# Side-chain swaps in a minibinder against Ezakiella FeoA

An arginine in a surface loop marks this site on a FeoA family protein from Ezakiella, offering both a positive charge and a long aliphatic stem. Nearby are a helix carrying methionines and an aspartate, and a strand with an accessible backbone edge.

The target sequence, possibly a single domain of the protein: MRTIEDLKINETATVKKLHGDTAVKKHIMDMGITKGTDVTLVKVAPLGDPMELRVRGYELSIRAAEAKKIEIE

The starting 81-residue minibinder: DEWDKIDKRYDKVFDKELKSPLFKKGLGIAFLELPLHEDDKEGEGSSFVVLRRKPGTNRVFYEILKTKEEFEKLKKEYLSQ

Modelled complex:
Amino acid sequence: MRTIEDLKINETATVKKLHGDTAVKKHIMDMGITKGTDVTLVKVAPLGDPMELRVRGYELSIRAAEAKKIEIE
Amino acid sequence: DEWDKIDKRYDKVFDKELKSPLFKKGLGIAFLELPLHEDDKEGEGSSFVVLRRKPGTNRVFYEILKTKEEFEKLKKEYLSQ
């Protein structure tokens, strides 16, 4: 299974499936990360966490634990 | 299957609100009412999300409000300027 955590800098992929319990999935979707959305890895903090993504034309930070729950195509 | 329907409702709201002049060119703020269920039961299961763009960037911060009342109050305050 390939996830957002596996993206390389400046690589874009499409969200295939969200994993986790209802609360985890809802939180990820509330950030604008939904099935079929293109996400690009913009940068990663020096310690590997957080990760900055571009989605829907804006950039936001997510935790690596969240990135592991976001399966990509 | 249920999550596919939720995804579509979220996409519709995000697409609409992110195109608004308030978010793109104005105060850099978007108000998203994101229904978890099709027949929303008095705000139960809905997320009330506020996105704020950092001036001069595409970077946003988000806040999830607990109630529709808080969400609508904040939204009216911004629109009444």

All structures and binding effects here came from computation, not measurement.

The binder's first helix ran from W3, beside target T22, K25 and M29, to L18, beside target R56 and Y58. Its second and third strands covered target H27, D30 and M31, while binder N58 and V60 formed backbone hydrogen bonds with target E59. At each step, a script made swaps in the binder's working design, meaning the best so far, and the variant was compared with it.

## Step 1: D11Y and S46D

With D11Y and S46D, the variant was inferior by the score. Binder D11, in the first helix, had hydrogen-bonded to target T34 and formed a salt bridge with R56. Tyrosine only rested against that arginine. Loop position 46 grazed target K26 before and after, so the lost polar pairing was the likelier cause. Neither swap was kept.

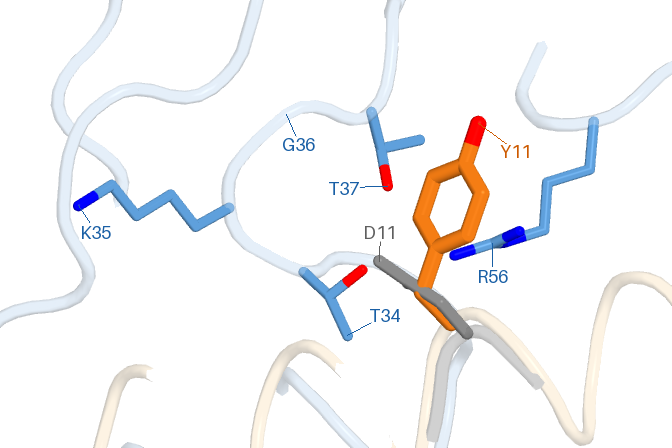
D11Y beside target T34, K35 and R56, with the old side chain gray, the new one orange and target residues blue. The close-ups each come from a single predicted structure, whose polar contacts are dashed; a bond that most other predictions lack is treated as absent in the text.

## Step 2: L36Y and V49N

L36Y and V49N left the score about level, and the working design stood. In a binder loop, Y36 lay against target K26, which leucine had only brushed. On the second strand, N49 replaced valine's packing against target D30 with a hydrogen bond to its backbone. Binder L34 and S47 also gained contacts, to no net benefit.

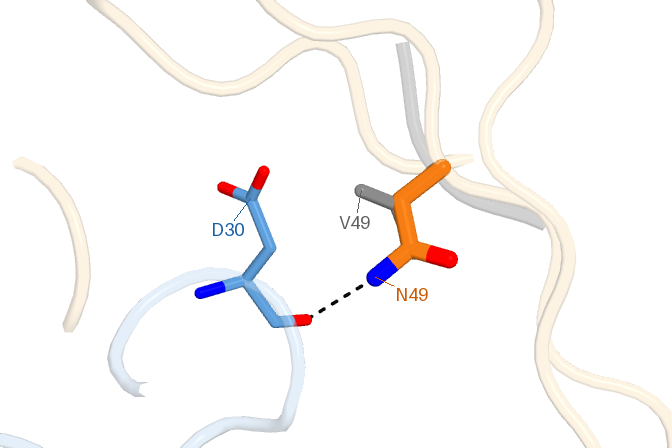
V49N next to target D30.

## Step 3: D7E and V60A

The D7E and V60A variant was expected to bind about as well, and was not adopted. Binder D7 had leaned on target K35; the longer glutamate reached M29 and T34 and hydrogen-bonded to the K35 backbone. On the third strand, A60 still touched target Y58 and kept the bond to E59, which needed only main-chain atoms.

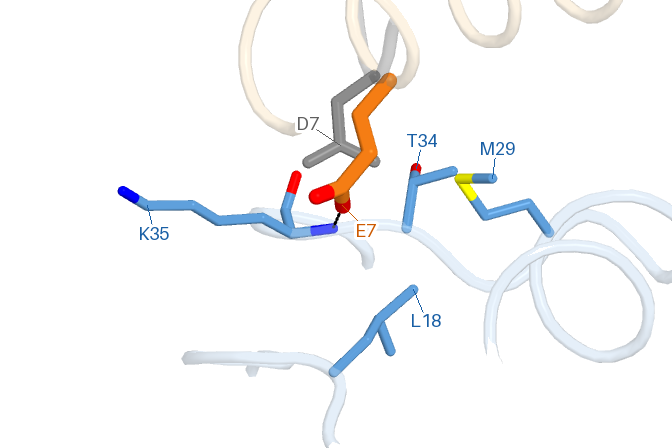
D7E among target L18, M29, T34 and K35.

## Step 4: D7E and L34P

Pairing D7E with L34P was also a draw by the score, so nothing carried forward. E7 now touched target L18, M29, T34 and K35, while proline gave up the first strand's faint contact with target D30. As in step 3, binder Y10 lost contact with target T34, perhaps offsetting the glutamate's extra reach.

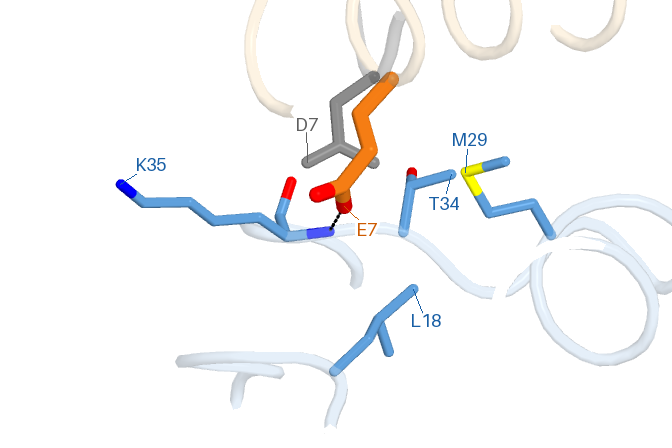
D7E with target L18, M29, T34 and K35 around it.

## Step 5: D11N and G56N

D11N and G56N made little difference to predicted binding and were set aside. Binder N11 gave up the salt bridge but hydrogen-bonded to both target T34 and R56. Binder loop position 56 had no lasting target contact either way. Alongside step 1, this suggested that a compact hydrogen-bonding group at position 11 mattered more than charge.

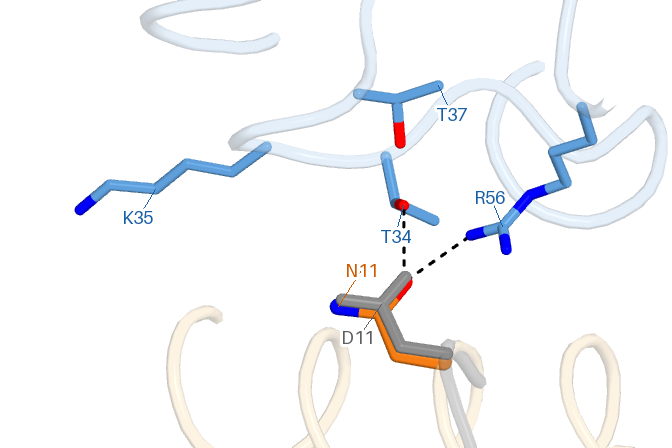
D11N facing target T34 and R56.

## Step 6: W3D and D4Q

After W3D and D4Q, the score was essentially unchanged, as was the working design. Binder W3 had covered target T22, K25 and M29, and D4 had formed a salt bridge with K35. Neither replacement held a contact. The helix tip seemed dispensable, though new contacts from binder L36 and S47 to target K26 may have compensated.

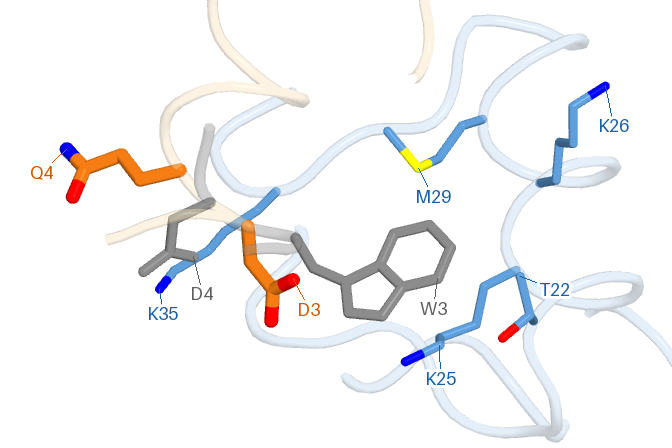
W3D and D4Q near target T22, K25, M29 and K35.

## Step 7: Y10Q and F14Q

Y10Q with F14Q was expected to make a far weaker binder and was discarded. In the middle of the first helix, Y10 had lain across target M29, D30 and T34, hydrogen-bonding to D30, while F14 covered G32 and R56. The variant could not be placed reliably. Glutamines probably could not replace those broad, flat surfaces, although the two losses were not separated.

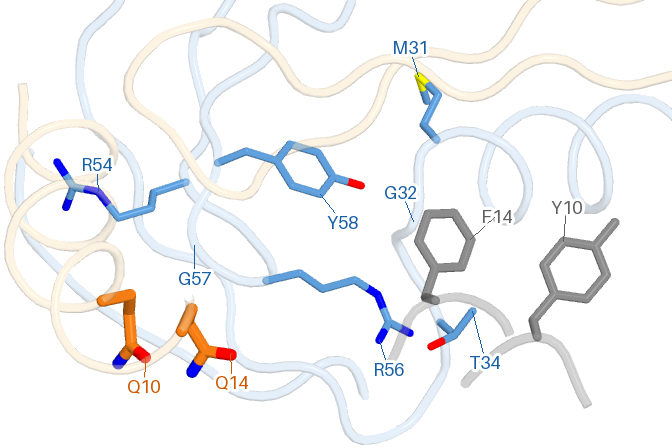
Y10Q and F14Q, overlaid on the earlier design's pose, with target M31, G32, T34 and R56.

## Step 8: D4Y and L34K

D4Y and L34K proved far inferior by the score and were dropped, with no dependable binding position emerging. Binder D4 had paired with target K35, and L34 had only skimmed D30. Both contacts had been lost harmlessly in steps 4 and 6, so the contacts did not explain this result.

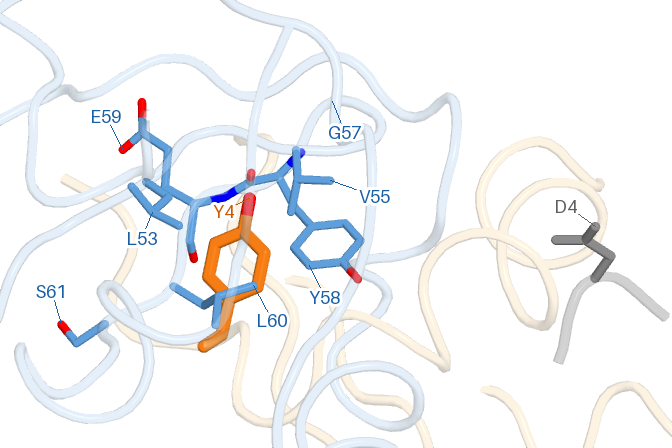
D4Y, superimposed on the earlier design's pose, with target G57, Y58, E59 and L60.

## Step 9: Y10F and L36F

Swapping in Y10F and L36F gave a comparable predicted binder, which was not kept. Binder F10 stayed against target M29 and T34 but lost D30, hydrogen bond included. F36 settled against target K26. The ring at position 10 appeared more important than its hydroxyl, unless the loop contact masked a cost.

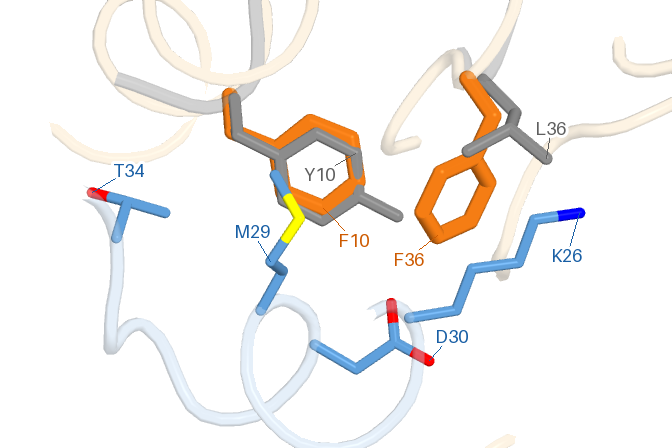
Y10F and L36F beside target K26, M29, D30 and T34.

## Step 10: G45E and Y62M

The G45E and Y62M variant was superior by the score and became the working design. Binder loop position 45 remained at the fringe of target K26. On the third strand, Y62 had touched target H27 and M31 and hydrogen-bonded to H27; methionine kept only the M31 contact. A flexible nonpolar chain may have fitted there better, or E45 may have helped through attraction to the lysine.

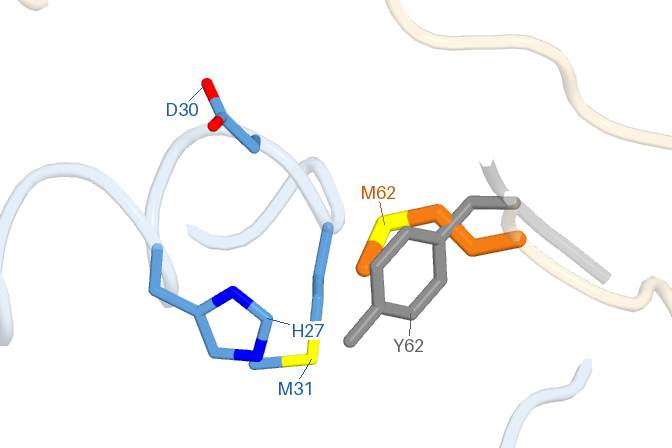
Y62M beside target H27, D30 and M31.

## Step 11: D7L and D11S

D7L and D11S produced a much weaker predicted binder, with no trustworthy pose, and were rejected. Binder D7 had been touching target M29, and D11 had linked T34 and R56. Serine may have been too short to span both partners as asparagine had, but a poor fit of the branched leucine was also possible.

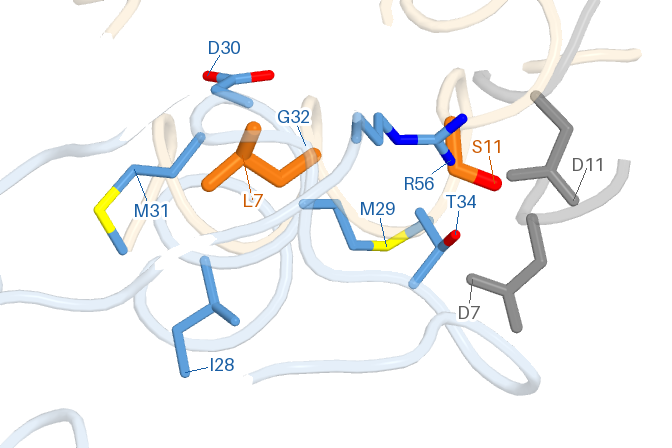
D7L and D11S, placed on the earlier design's pose, near target M29, T34 and R56.

## Step 12: F14Y and R59I

By the score, F14Y with R59I was inferior, so the working design stayed. Binder Y14 kept target G32 and R56, exchanged M31 for Y58, and hydrogen-bonded to the backbone of D30 and G32. In a binder loop, R59 had formed a salt bridge with target E52 and a hydrogen bond with S61; isoleucine managed only glancing contacts. That loss, or the cost of burying a hydroxyl, may have outweighed the new bonds.

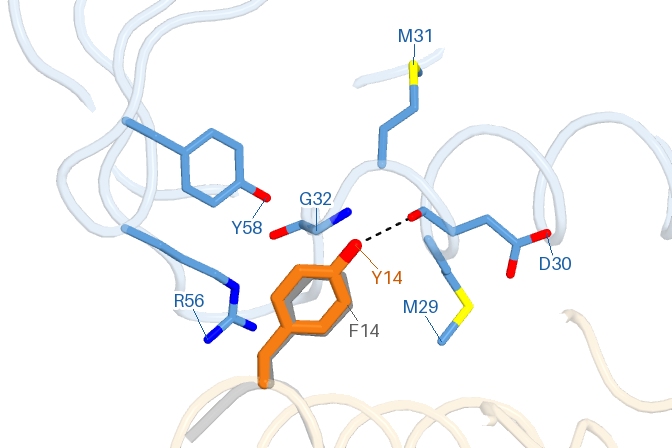
F14Y among target D30, G32, R56 and Y58.

## Step 13: D7M and L36Y

D7M and L36Y were expected to give a stronger binder, and both carried forward. Where binder D7 had touched only target M29, methionine spread across L18, M29, T34 and K35, a patch whose hydrocarbon surfaces plausibly suited a long, uncharged chain. Binder Y36 turned light contacts with target T22 and K26 into fuller ones with K26 and M29. L36Y had been in a neutral pair in step 2, which hinted at M7 without isolating it.

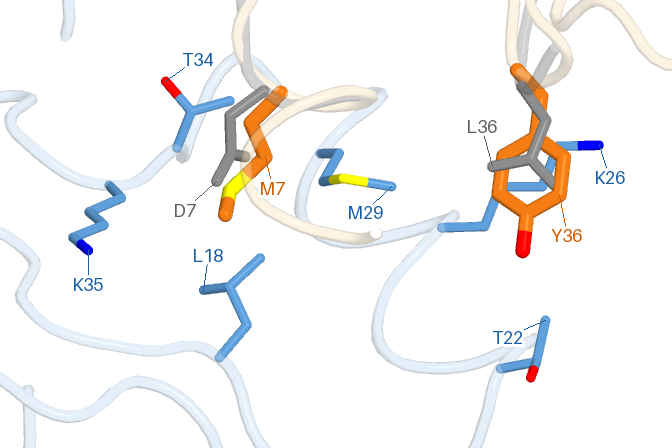
D7M and L36Y around target L18, K26, M29, T34 and K35.

## Step 14: D4W and M62Y

Combining D4W with M62Y was far inferior by the score, and neither stayed. Binder W4 lost the salt bridge to target K35 and found no replacement. Y62 regained its hydrogen bond to target H27, while binder V60 lost touch with target L60. The result fitted a preference for methionine at 62, but it was also another large drop involving an aromatic at position 4.

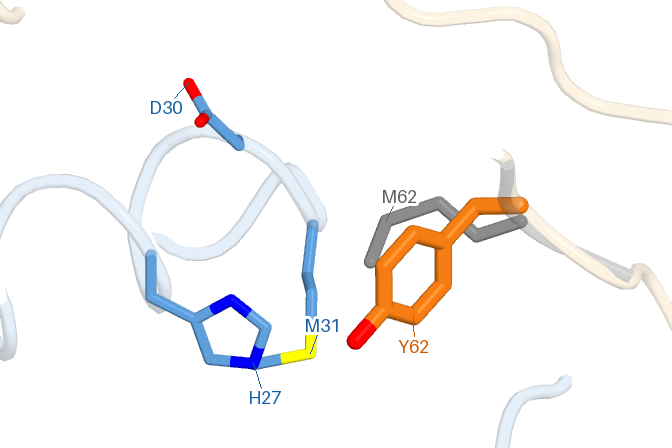
M62Y next to target H27, D30 and M31.

## Step 15: E45T and N58R

E45T and N58R yielded a stronger predicted binder, the new working design. Binder T45 lost the backbone hydrogen bond that E45 had by then formed with target K26, while S47 gained a bond to that lysine. Binder R58 kept the backbone pairing with target E59 and added side-chain contact with E59 and R54. The added surface and nearby glutamate may have outweighed repulsion from R54.

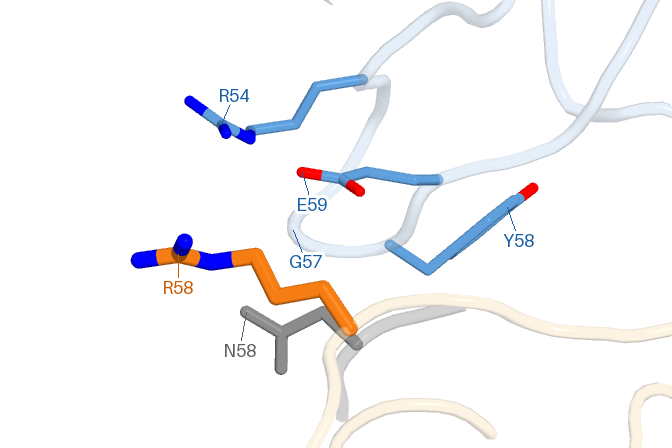
N58R alongside target R54 and E59.

## Step 16: D11F and M62E

With D11F and M62E, a far weaker binder was expected; the variant had no credible placement and was dropped. Phenylalanine could not reproduce binder D11's polar bonds to target T34 and R56. Glutamate put a charge where M62 had been nestled against target H27 and M31, near the acidic D30. Either could have been responsible.

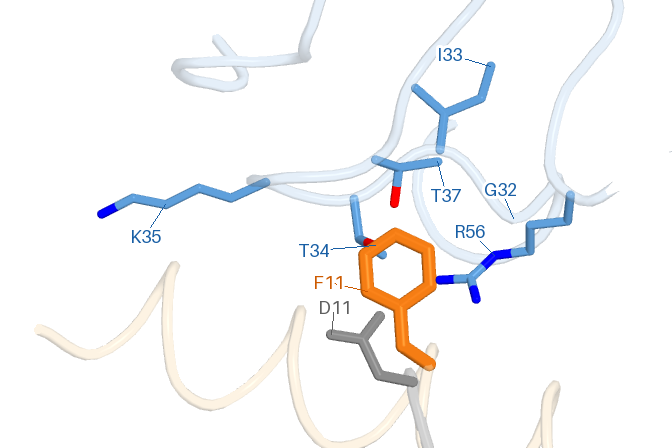
D11F, laid over the earlier design's pose, beside target T34, K35 and R56.

## Step 17: F14E and L18I

The F14E and L18I pair was much inferior by the score and was not retained. Binder F14 had covered target G32 and R56, and binder L18 had met R56 and Y58. The variant's position was uncertain. Glutamate might have paired with the arginine, but losing the ring probably cost more, and isoleucine's branching could also have disturbed the helix.

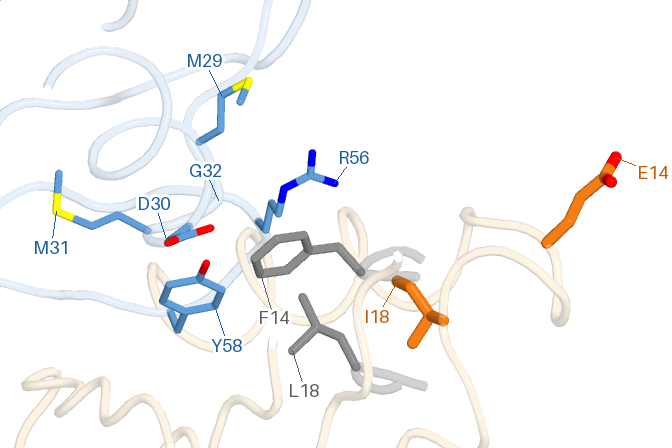
F14E and L18I, mapped onto the earlier design's pose, with target G32, R56 and Y58.

## Step 18: F14W and R58H

F14W and R58H were expected to weaken binding, leaving the working design in place. Binder W14 added target M31 and Y58 to its G32 and R56 contacts. H58 kept target E59 but no longer reached R54, and binder V60 slipped away from target L60. The larger ring may have crowded the site, or histidine may have supplied too little surface.

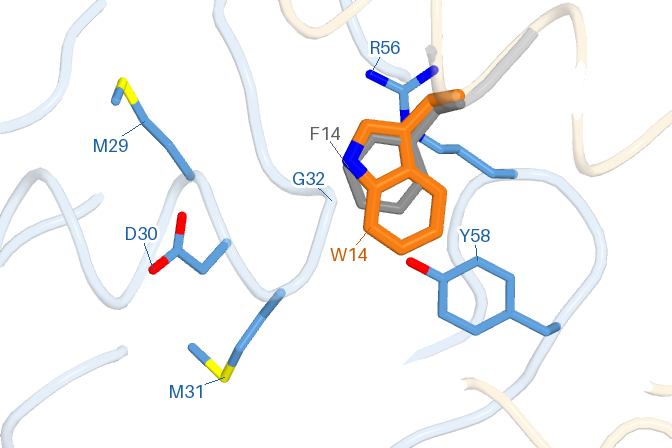
F14W among target M31, G32, R56 and Y58.

## What this target wants from a binder

The best design came from step 15 and carried D7M, L36Y, G45T, N58R and Y62M. It was far superior to the start by the score, with a confidently predicted interface.

Its sequence: DEWDKIMKRYDKVFDKELKSPLFKKGLGIAFLELPYHEDDKEGETSSFVVLRRKPGTRRVFMEILKTKEEFEKLKKEYLSQ

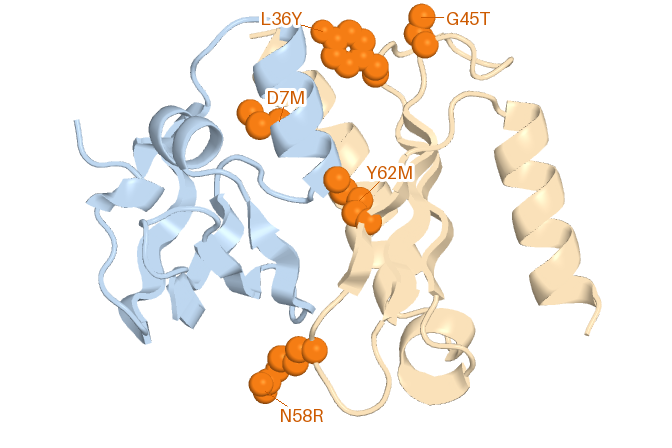
The final complex, with the target pale blue, the binder pale orange and side chains that differ from the start as orange spheres.

Because swaps came in pairs, each preference below is an inference. The predictions favored a binder helix with methionine at 7 over target L18, M29, T34 and K35, tyrosine or phenylalanine at 10 over M29, and phenylalanine at 14 over G32 and R56. Position 11 suited aspartate or asparagine, bonding to target T34 and R56. In the final model, binder D15 and L18 also flanked that arginine.

Elsewhere, they favored binder Y36 against target K26 and M29, and M62 against H27 and M31. Along the target's strand edge, the preferred arrangement kept backbone bonds from binder 58 and 60 to target E59, with binder R58 beside E59 and R59 paired with E52.

The predictions argued against variants with aromatics at binder 4 or 11, serine at 11, glutamine replacing both rings at 10 and 14, or glutamate at 14 or 62. Enlarging F14 showed no advantage either: extra contacts did not reliably mean stronger predicted binding.